Interviewer: What is the target?

Designer: It is a bacterial PIN domain-containing protein. The site is mostly helical, with a short stretch of loop, and mixes hydrophobic and charged side chains.

Interviewer: The target sequence is: MIKVYFDNCVYNRPFDDQGNERVLIEARAFYIILKWIEDGKITSINSDALEYENGMTPDPDRRIRIKTYLAMTKAHAKFSESLAERAKEIVGLGMRGMDAVHIAMAEHENAEYFVTCDDGIIKRAKEFSEMLRVKVCSILKFLEEVMQYGEDN

The starting minibinder, 64 residues long, is: KMSPEEFEAYVRSEVERIARDGDLKDVVKFFMEALPETDNPDELAELAFDLMDRVKERKRRERQ

Predicted starting complex, target first:
């Protein structure tokens, strides 16, 4: 079973400006992925970082809706000394502080995929792929992987 | 919610205290408590990572 960690920006995609073509396509892809999670075909992961970032979301409707997506998760990465140590190592590879925290959270729960809307994170992760314990990709690339996995299994 | 000036003073006080007398658990707790108050979480995380280095170096010297 595929385990996936979504960056906070992914959870927000359905609520971003849908007049932007990329945002619209990514939001639709994320809804398909959410259906697979609901059906138990893939597993998503929550974390202290996701809970704090969503808790700071000013729109209460958006905050509550993302909370329901987080409730579908089957694991929860917590802040700890070992998590902080790994996040620090990932910053050393060139990630920004919170990006590194999110990636470390995904690694801590043995996610196969870390999914983000941030092209900068994807580009940096590609440069250091052998030093990361998760595959970092876009929403659309992840949807492609999940659909291909379903065809083979 | 703290004012910007109150938050800056809180951060400075906590960093100085932890560097002097704290351990890594104190760094993690400081980060968790400060995260909801900061306007720049990336900078806060990087400050916490630097503080971790300072704590580790102090403890290494204390063991010698």
């Amino acid at each position: 079973m595929i385990k996936v960690y979504f960056d906070n920006c992914v959870y927000n995609r359905p609520f971003d400006d849908q007049g932007n073509e990329r945002v619209l396509i990514e939001a639709r892809a994320f809804y398909i992925i959410l259906k697979w999670i609901e059906d138990g075909k893939i597993t998503s992961i929550n974390s202290d970082a996701l809970e704090y970032e969503n808790g700071m979301t000013p729109d209460p409707d958006r905050r509550i809706r993302i909370k329901t997506y987080l409730a579908m998760t089957k694991a929860h990465a917590k802040f700890s000394e070992s998590l902080a140590e790994r996040a620090k190592e990932i910053v050393g590879l060139g990630m920004r502080g919170m990006d590194a925290v999110h990636i470390a959270m995904a690694e801590h729960e043995n996610a196969e995929y870390f999914v983000t809307c941030d092209d900068g994170i994807i580009k940096r992760a590609k440069e250091f792929s052998e030093m990361l314990r998760v595959k970092v990709c876009s929403i659309l690339k992840f949807l492609e992987e999940v659909m291909q996995y379903g065809e083979d299994n | 919610k703290m004012s910007p000036e109150e938050f800056e003073a809180y951060v400075r006080s906590e960093v100085e205290r932890i560097a002097r007398d704290g351990d890594l658990k104190d760094v993690v707790k400081f980060f968790m408590e400060a995260l909801p108050e900061t306007d720049n979480p990336d900078e806060l995380a990087e400050l916490a990572f630097d503080l971790m280095d300072r704590v580790k170096e102090r403890k290494r010297r204390e063991r010698q």

How do they meet?

Designer: Binder helix 2 lies against target Y52 and F79 to E81. Helix 3 covers the target's A84 to V91 stretch and reaches G97 and M98. All structures and outcomes here are computed predictions, with nothing measured.

Interviewer: What does E46N do to the binder?

Designer: It comes out ahead in the prediction and becomes the reference, the design that further changes build on. On helix 3, E46 grazes target R96 and G97, while N46 grazes V91 and G97. A shorter, neutral side chain may suit this edge, though such light contacts explain little.

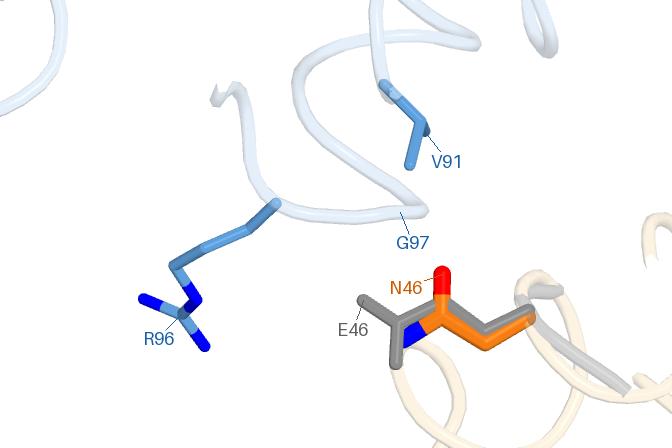
E46N is shown near target V91, R96 and G97, with the old side chain gray, the new one orange and target residues blue. These views use one predicted model apiece and draw its polar contacts as dashes; the text follows the consensus of the predictions, so the two can differ.

Interviewer: And N46R, at the same position?

Designer: That mutant underperforms in silico, so N46 stays. Arginine still brushes target V91 but no longer G97. Both long, charged residues trail asparagine, which suggests a preference for something compact and uncharged.

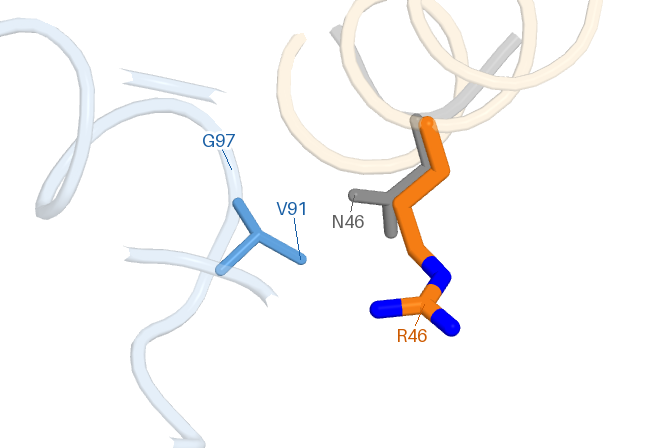
N46R is shown beside target V91 and G97.

Interviewer: What about M52L?

Designer: It is far less likely to bind, by the model. M52 on helix 3 rests against target A84 and E85, and with leucine the binder has no reliable placement. Branched leucine probably lacks the reach and flexibility that let methionine fit there.

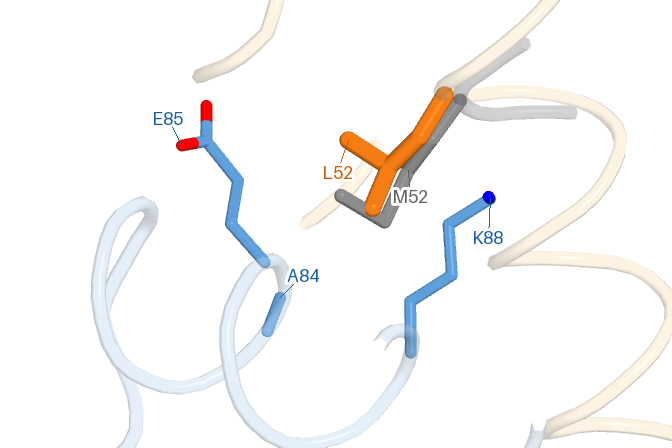
M52L is shown with target A84, E85 and K88.

Interviewer: How does V28P+A45L fare?

Designer: It outperforms the reference in silico by a wide margin, and both changes are carried forward with N46. On helix 2, P28 keeps valine's contacts with target F79 and S80 but drops E81. On helix 3, L45 keeps alanine's contact with target G97 and also reaches V101. Elsewhere, binder M32 gains target D48, binder K25 loses its backbone hydrogen bond to target E81, and binder D42 stops packing against target M98. Leucine plausibly fills hydrophobic space that alanine leaves empty, but neither change can be credited alone.

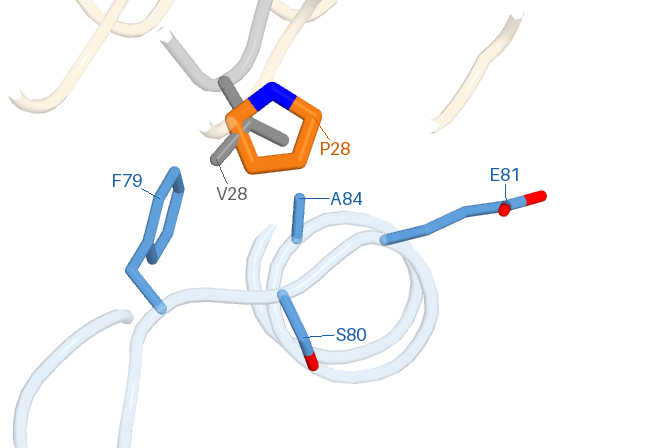
V28P is shown with target F79, S80, E81 and A84.

Interviewer: What happens with D21E?

Designer: The prediction is about level, and the reference keeps D21. Neither acid makes a lasting contact with the target from this spot on helix 1, and the charge is unchanged.

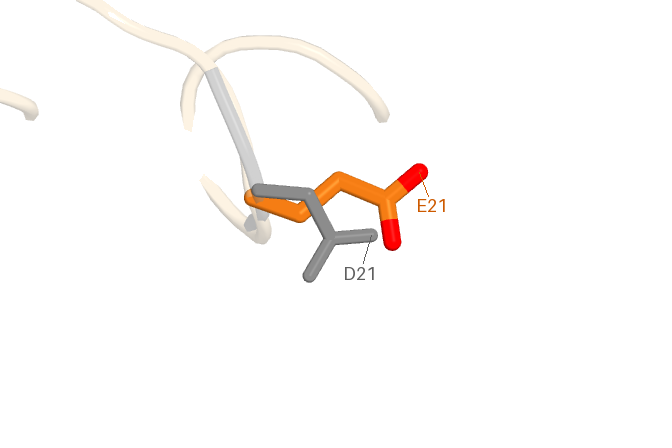
D21E is shown with no target residue close enough to draw.

Interviewer: And S3T+R12K?

Designer: This mutant is about as likely to bind, by the model, and is not kept. Both changes are conservative, and neither loop position 3 nor position 12 on helix 1 steadily engages the target before or after.

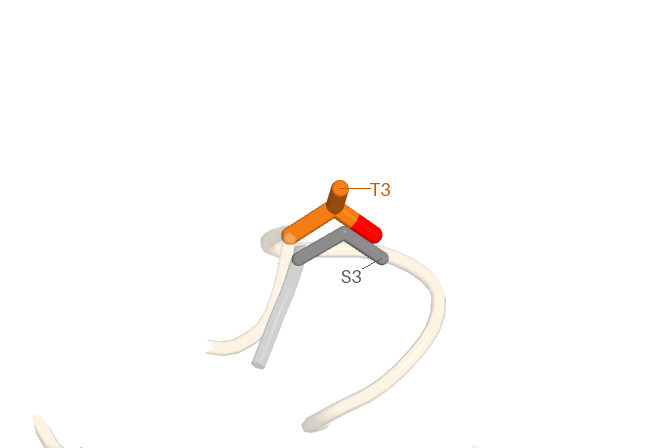
S3T is shown with no target residue in drawing range.

Interviewer: What comes of L35W+F49M?

Designer: It falls far behind in the prediction. In the reference, L35 on helix 2 leans on target Y52, and F49 on helix 3 lies across target A87, K88 and V91. The mutant has no trustworthy docked structure. Tryptophan may be too bulky, methionine may miss the ring's broad surface, or both.

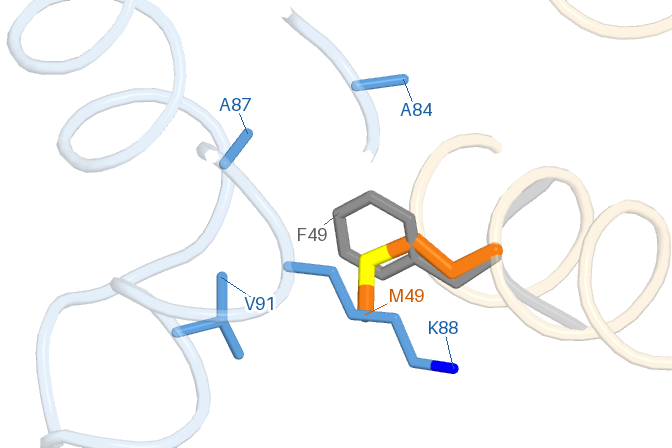
F49M is overlaid on the reference pose, with target A84, A87, K88 and V91.

Interviewer: What does F31K do?

Designer: It underperforms heavily in silico. F31 on helix 2 sits against target F79, and the lysine mutant cannot be placed with confidence. The likely cost is trading aromatic packing for a charge in a hydrophobic patch.

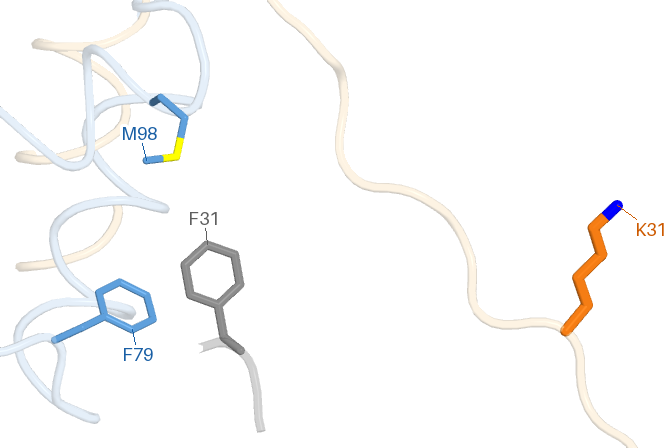
F31K is overlaid on the reference pose, with target F79 and M98.

Interviewer: How about P41D+L45W?

Designer: By the model, binding becomes far less likely. On helix 3 of the reference, P41 meets target M98 and L45 meets target G97 and V101, while the mutant's position is uncertain. An acid beside methionine could be unfavorable, and tryptophan could overfill the space leucine fits, but their effects cannot be separated.

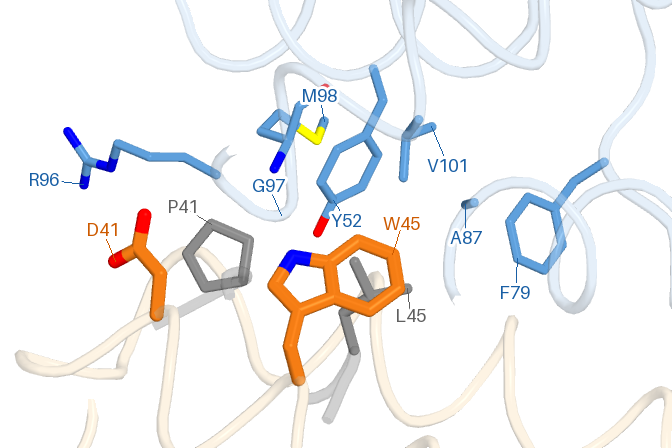
P41D+L45W is shown with target residues including G97, M98 and V101.

Interviewer: And F31L+D53A?

Designer: That pair comes out far behind in the prediction, with no dependable bound arrangement. It removes both the binder ring that meets target F79 and the helix 3 acid that forms a salt bridge with target K88. Leucine stays hydrophobic but is smaller and not flat, so either loss could matter.

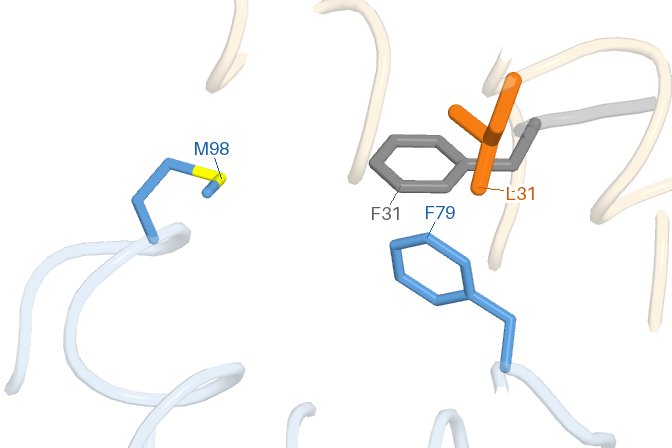
F31L is shown beside target F79 and M98.

Interviewer: What is the result for L24N+M52Y?

Designer: It greatly underperforms in silico. Binder L24, on helix 2, normally lies against target E81, and binder M52 against target A84 and E85. The mutant's contacts are too uncertain to read. Polar asparagine may pack less well than leucine, and a rigid tyrosine may not fit where methionine does.

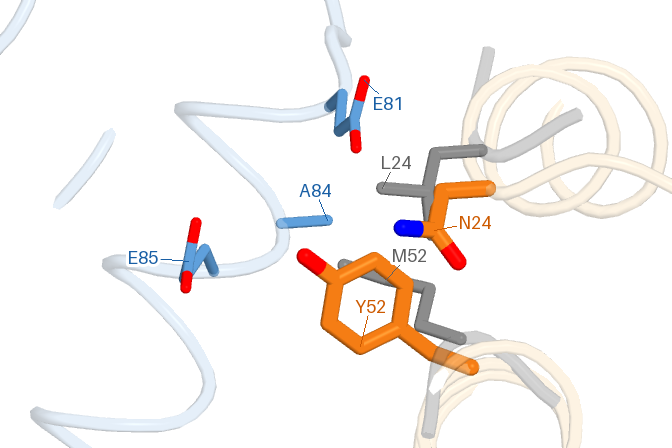
L24N+M52Y is shown with target E81, A84 and E85.

Interviewer: What about P36A?

Designer: It is less likely to bind, by the model, so proline stays. P36 on helix 2 skims target Y52 and M56, whereas alanine holds no steady contact. Binder P41 picks up target Y52, apparently without making up the difference. Proline may help through its light contacts or by shaping the backbone.

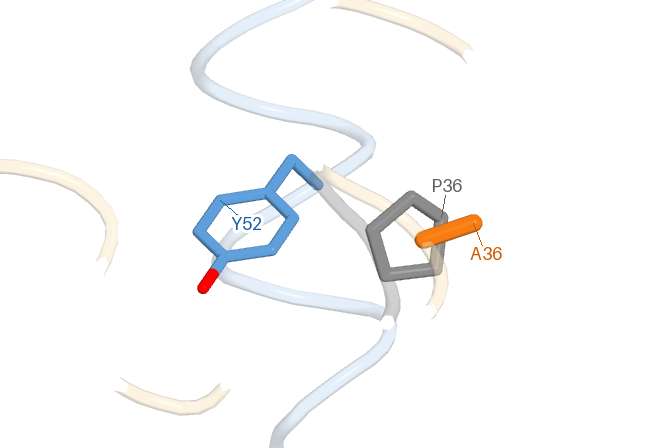
P36A is shown beside target Y52.

Interviewer: How does K25I+D42E do?

Designer: The prediction puts it far behind. Position 25 on helix 2 only grazes target E81 with either residue. On helix 3, D42 hydrogen-bonds to the backbone of target M98, while E42 bonds to the backbones of both G97 and M98 and packs against them. The contacts do not explain this result, so added contacts are no guarantee of improvement.

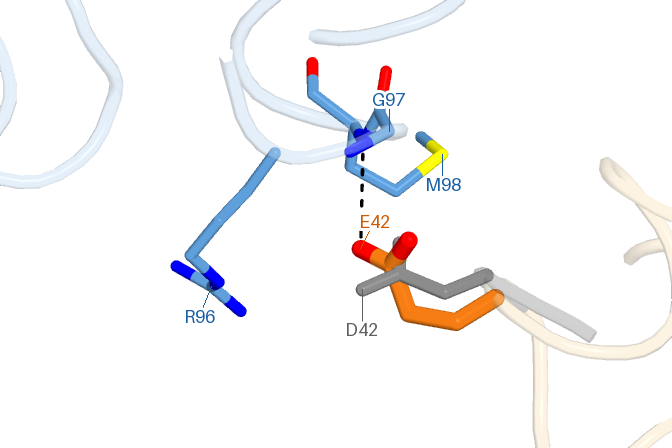
D42E is shown with target R96, G97 and M98.

Interviewer: And F49L alone?

Designer: In silico, it underperforms by a large margin. Leucine touches target A84 and K88, giving up phenylalanine's contacts with A87 and V91. Binder D42 gains a salt bridge to target R96, and binder M52 gains target E81. These apparently cannot replace the ring's reach along the target helix.

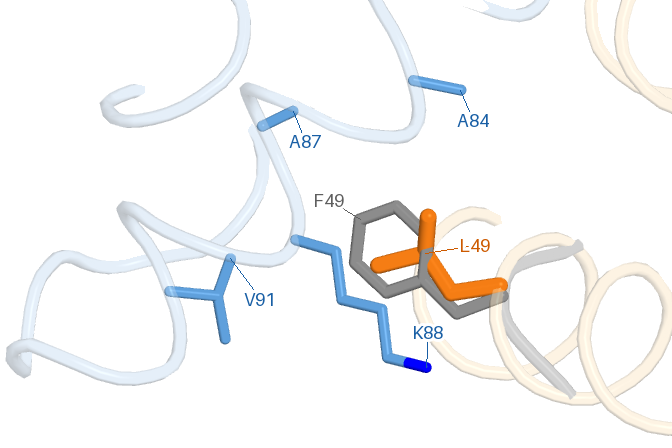
F49L is shown with target A84, A87, K88 and V91.

Interviewer: What does D42Y give?

Designer: It gives a mutant far less likely to bind, by the model, and with no clear placement. Aspartate's small carboxylate is well suited to hydrogen bonding with the backbone of target M98. A bulky tyrosine probably cannot reproduce that geometry.

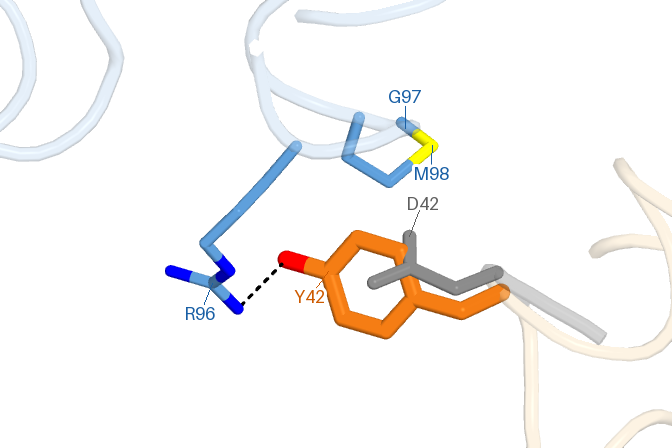
D42Y is shown near target R96, G97 and M98.

Interviewer: What happens with P41R+F49D?

Designer: It lands far behind in the prediction, and its docking is unresolved. Charges replace the proline against target M98 and the ring against target A87, K88 and V91. Aspartate could in principle pair with that lysine, but lost nonpolar packing at either position may matter more.

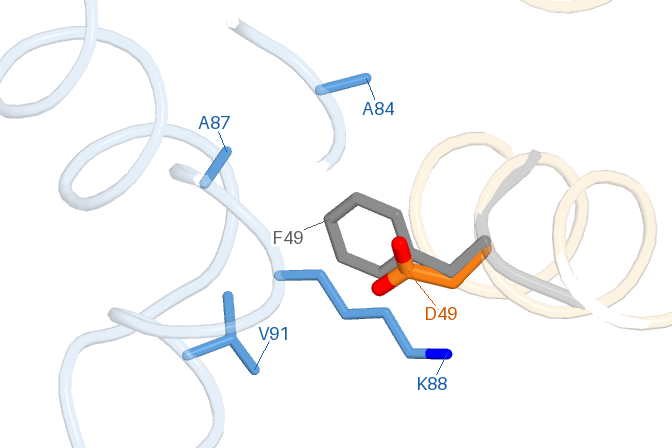
F49D is overlaid on the reference pose, with target A84, A87, K88 and V91.

Interviewer: And L24I+F49W?

Designer: This mutant underperforms sharply in silico, with no convincing complex. Isoleucine shifts the branch point of the side chain facing target E81, and tryptophan enlarges the ring facing target A87, K88 and V91. Both remain hydrophobic, so shape seems to matter at one position or both.

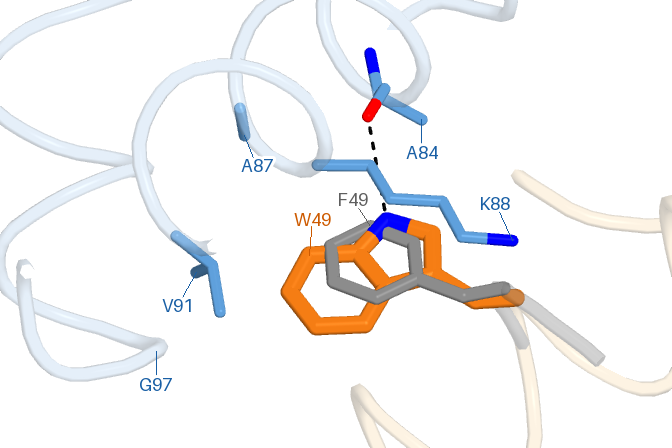
F49W is shown with target A84, A87, K88, V91 and G97.

Interviewer: Which design is best overall?

Designer: It is V28P+A45L+E46N, which comes out far ahead of the start in the prediction and has a confidently modelled interface. Its sequence is: KMSPEEFEAYVRSEVERIARDGDLKDVPKFFMEALPETDNPDELLNLAFDLMDRVKERKRRERQ

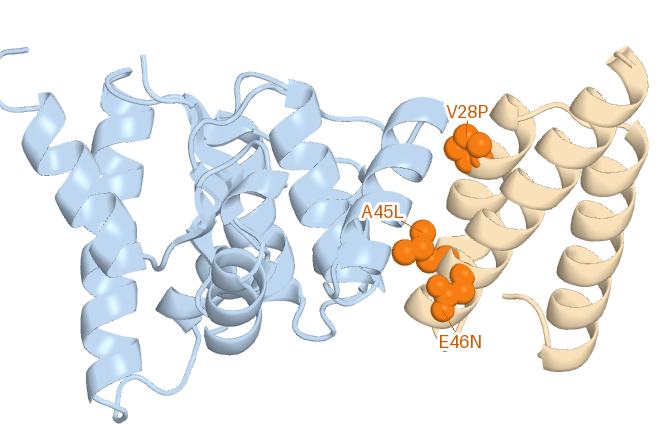
The whole final complex is shown with the target pale blue, the binder pale orange and the side chains of V28P+A45L+E46N as orange spheres.

Interviewer: So what does this target want from a binder?

Designer: The predictions favor closely fitted hydrophobic side chains on helices 2 and 3. Single changes support phenylalanine at 31 against target F79, phenylalanine at 49 across target A87, K88 and V91, and flexible methionine at 52 against target A84 and E85. Binder P28 and L45 are favored as a pair, meeting target F79 and S80, and G97 and V101, respectively. Binder L24, M32, L35 and P41 complete the packing, though none is tested alone.

Around that core, the predictions favor a short acid at binder 42 for the backbone of target M98, compact neutral asparagine at 46 and proline at 36. Binder D53 and K56 form modelled salt bridges with target K88 and E85, whose separate worth is unknown. The predictions argue against putting charges into the hydrophobic contacts, swapping F49 or M52 for leucine, and crowding the interface with larger rings.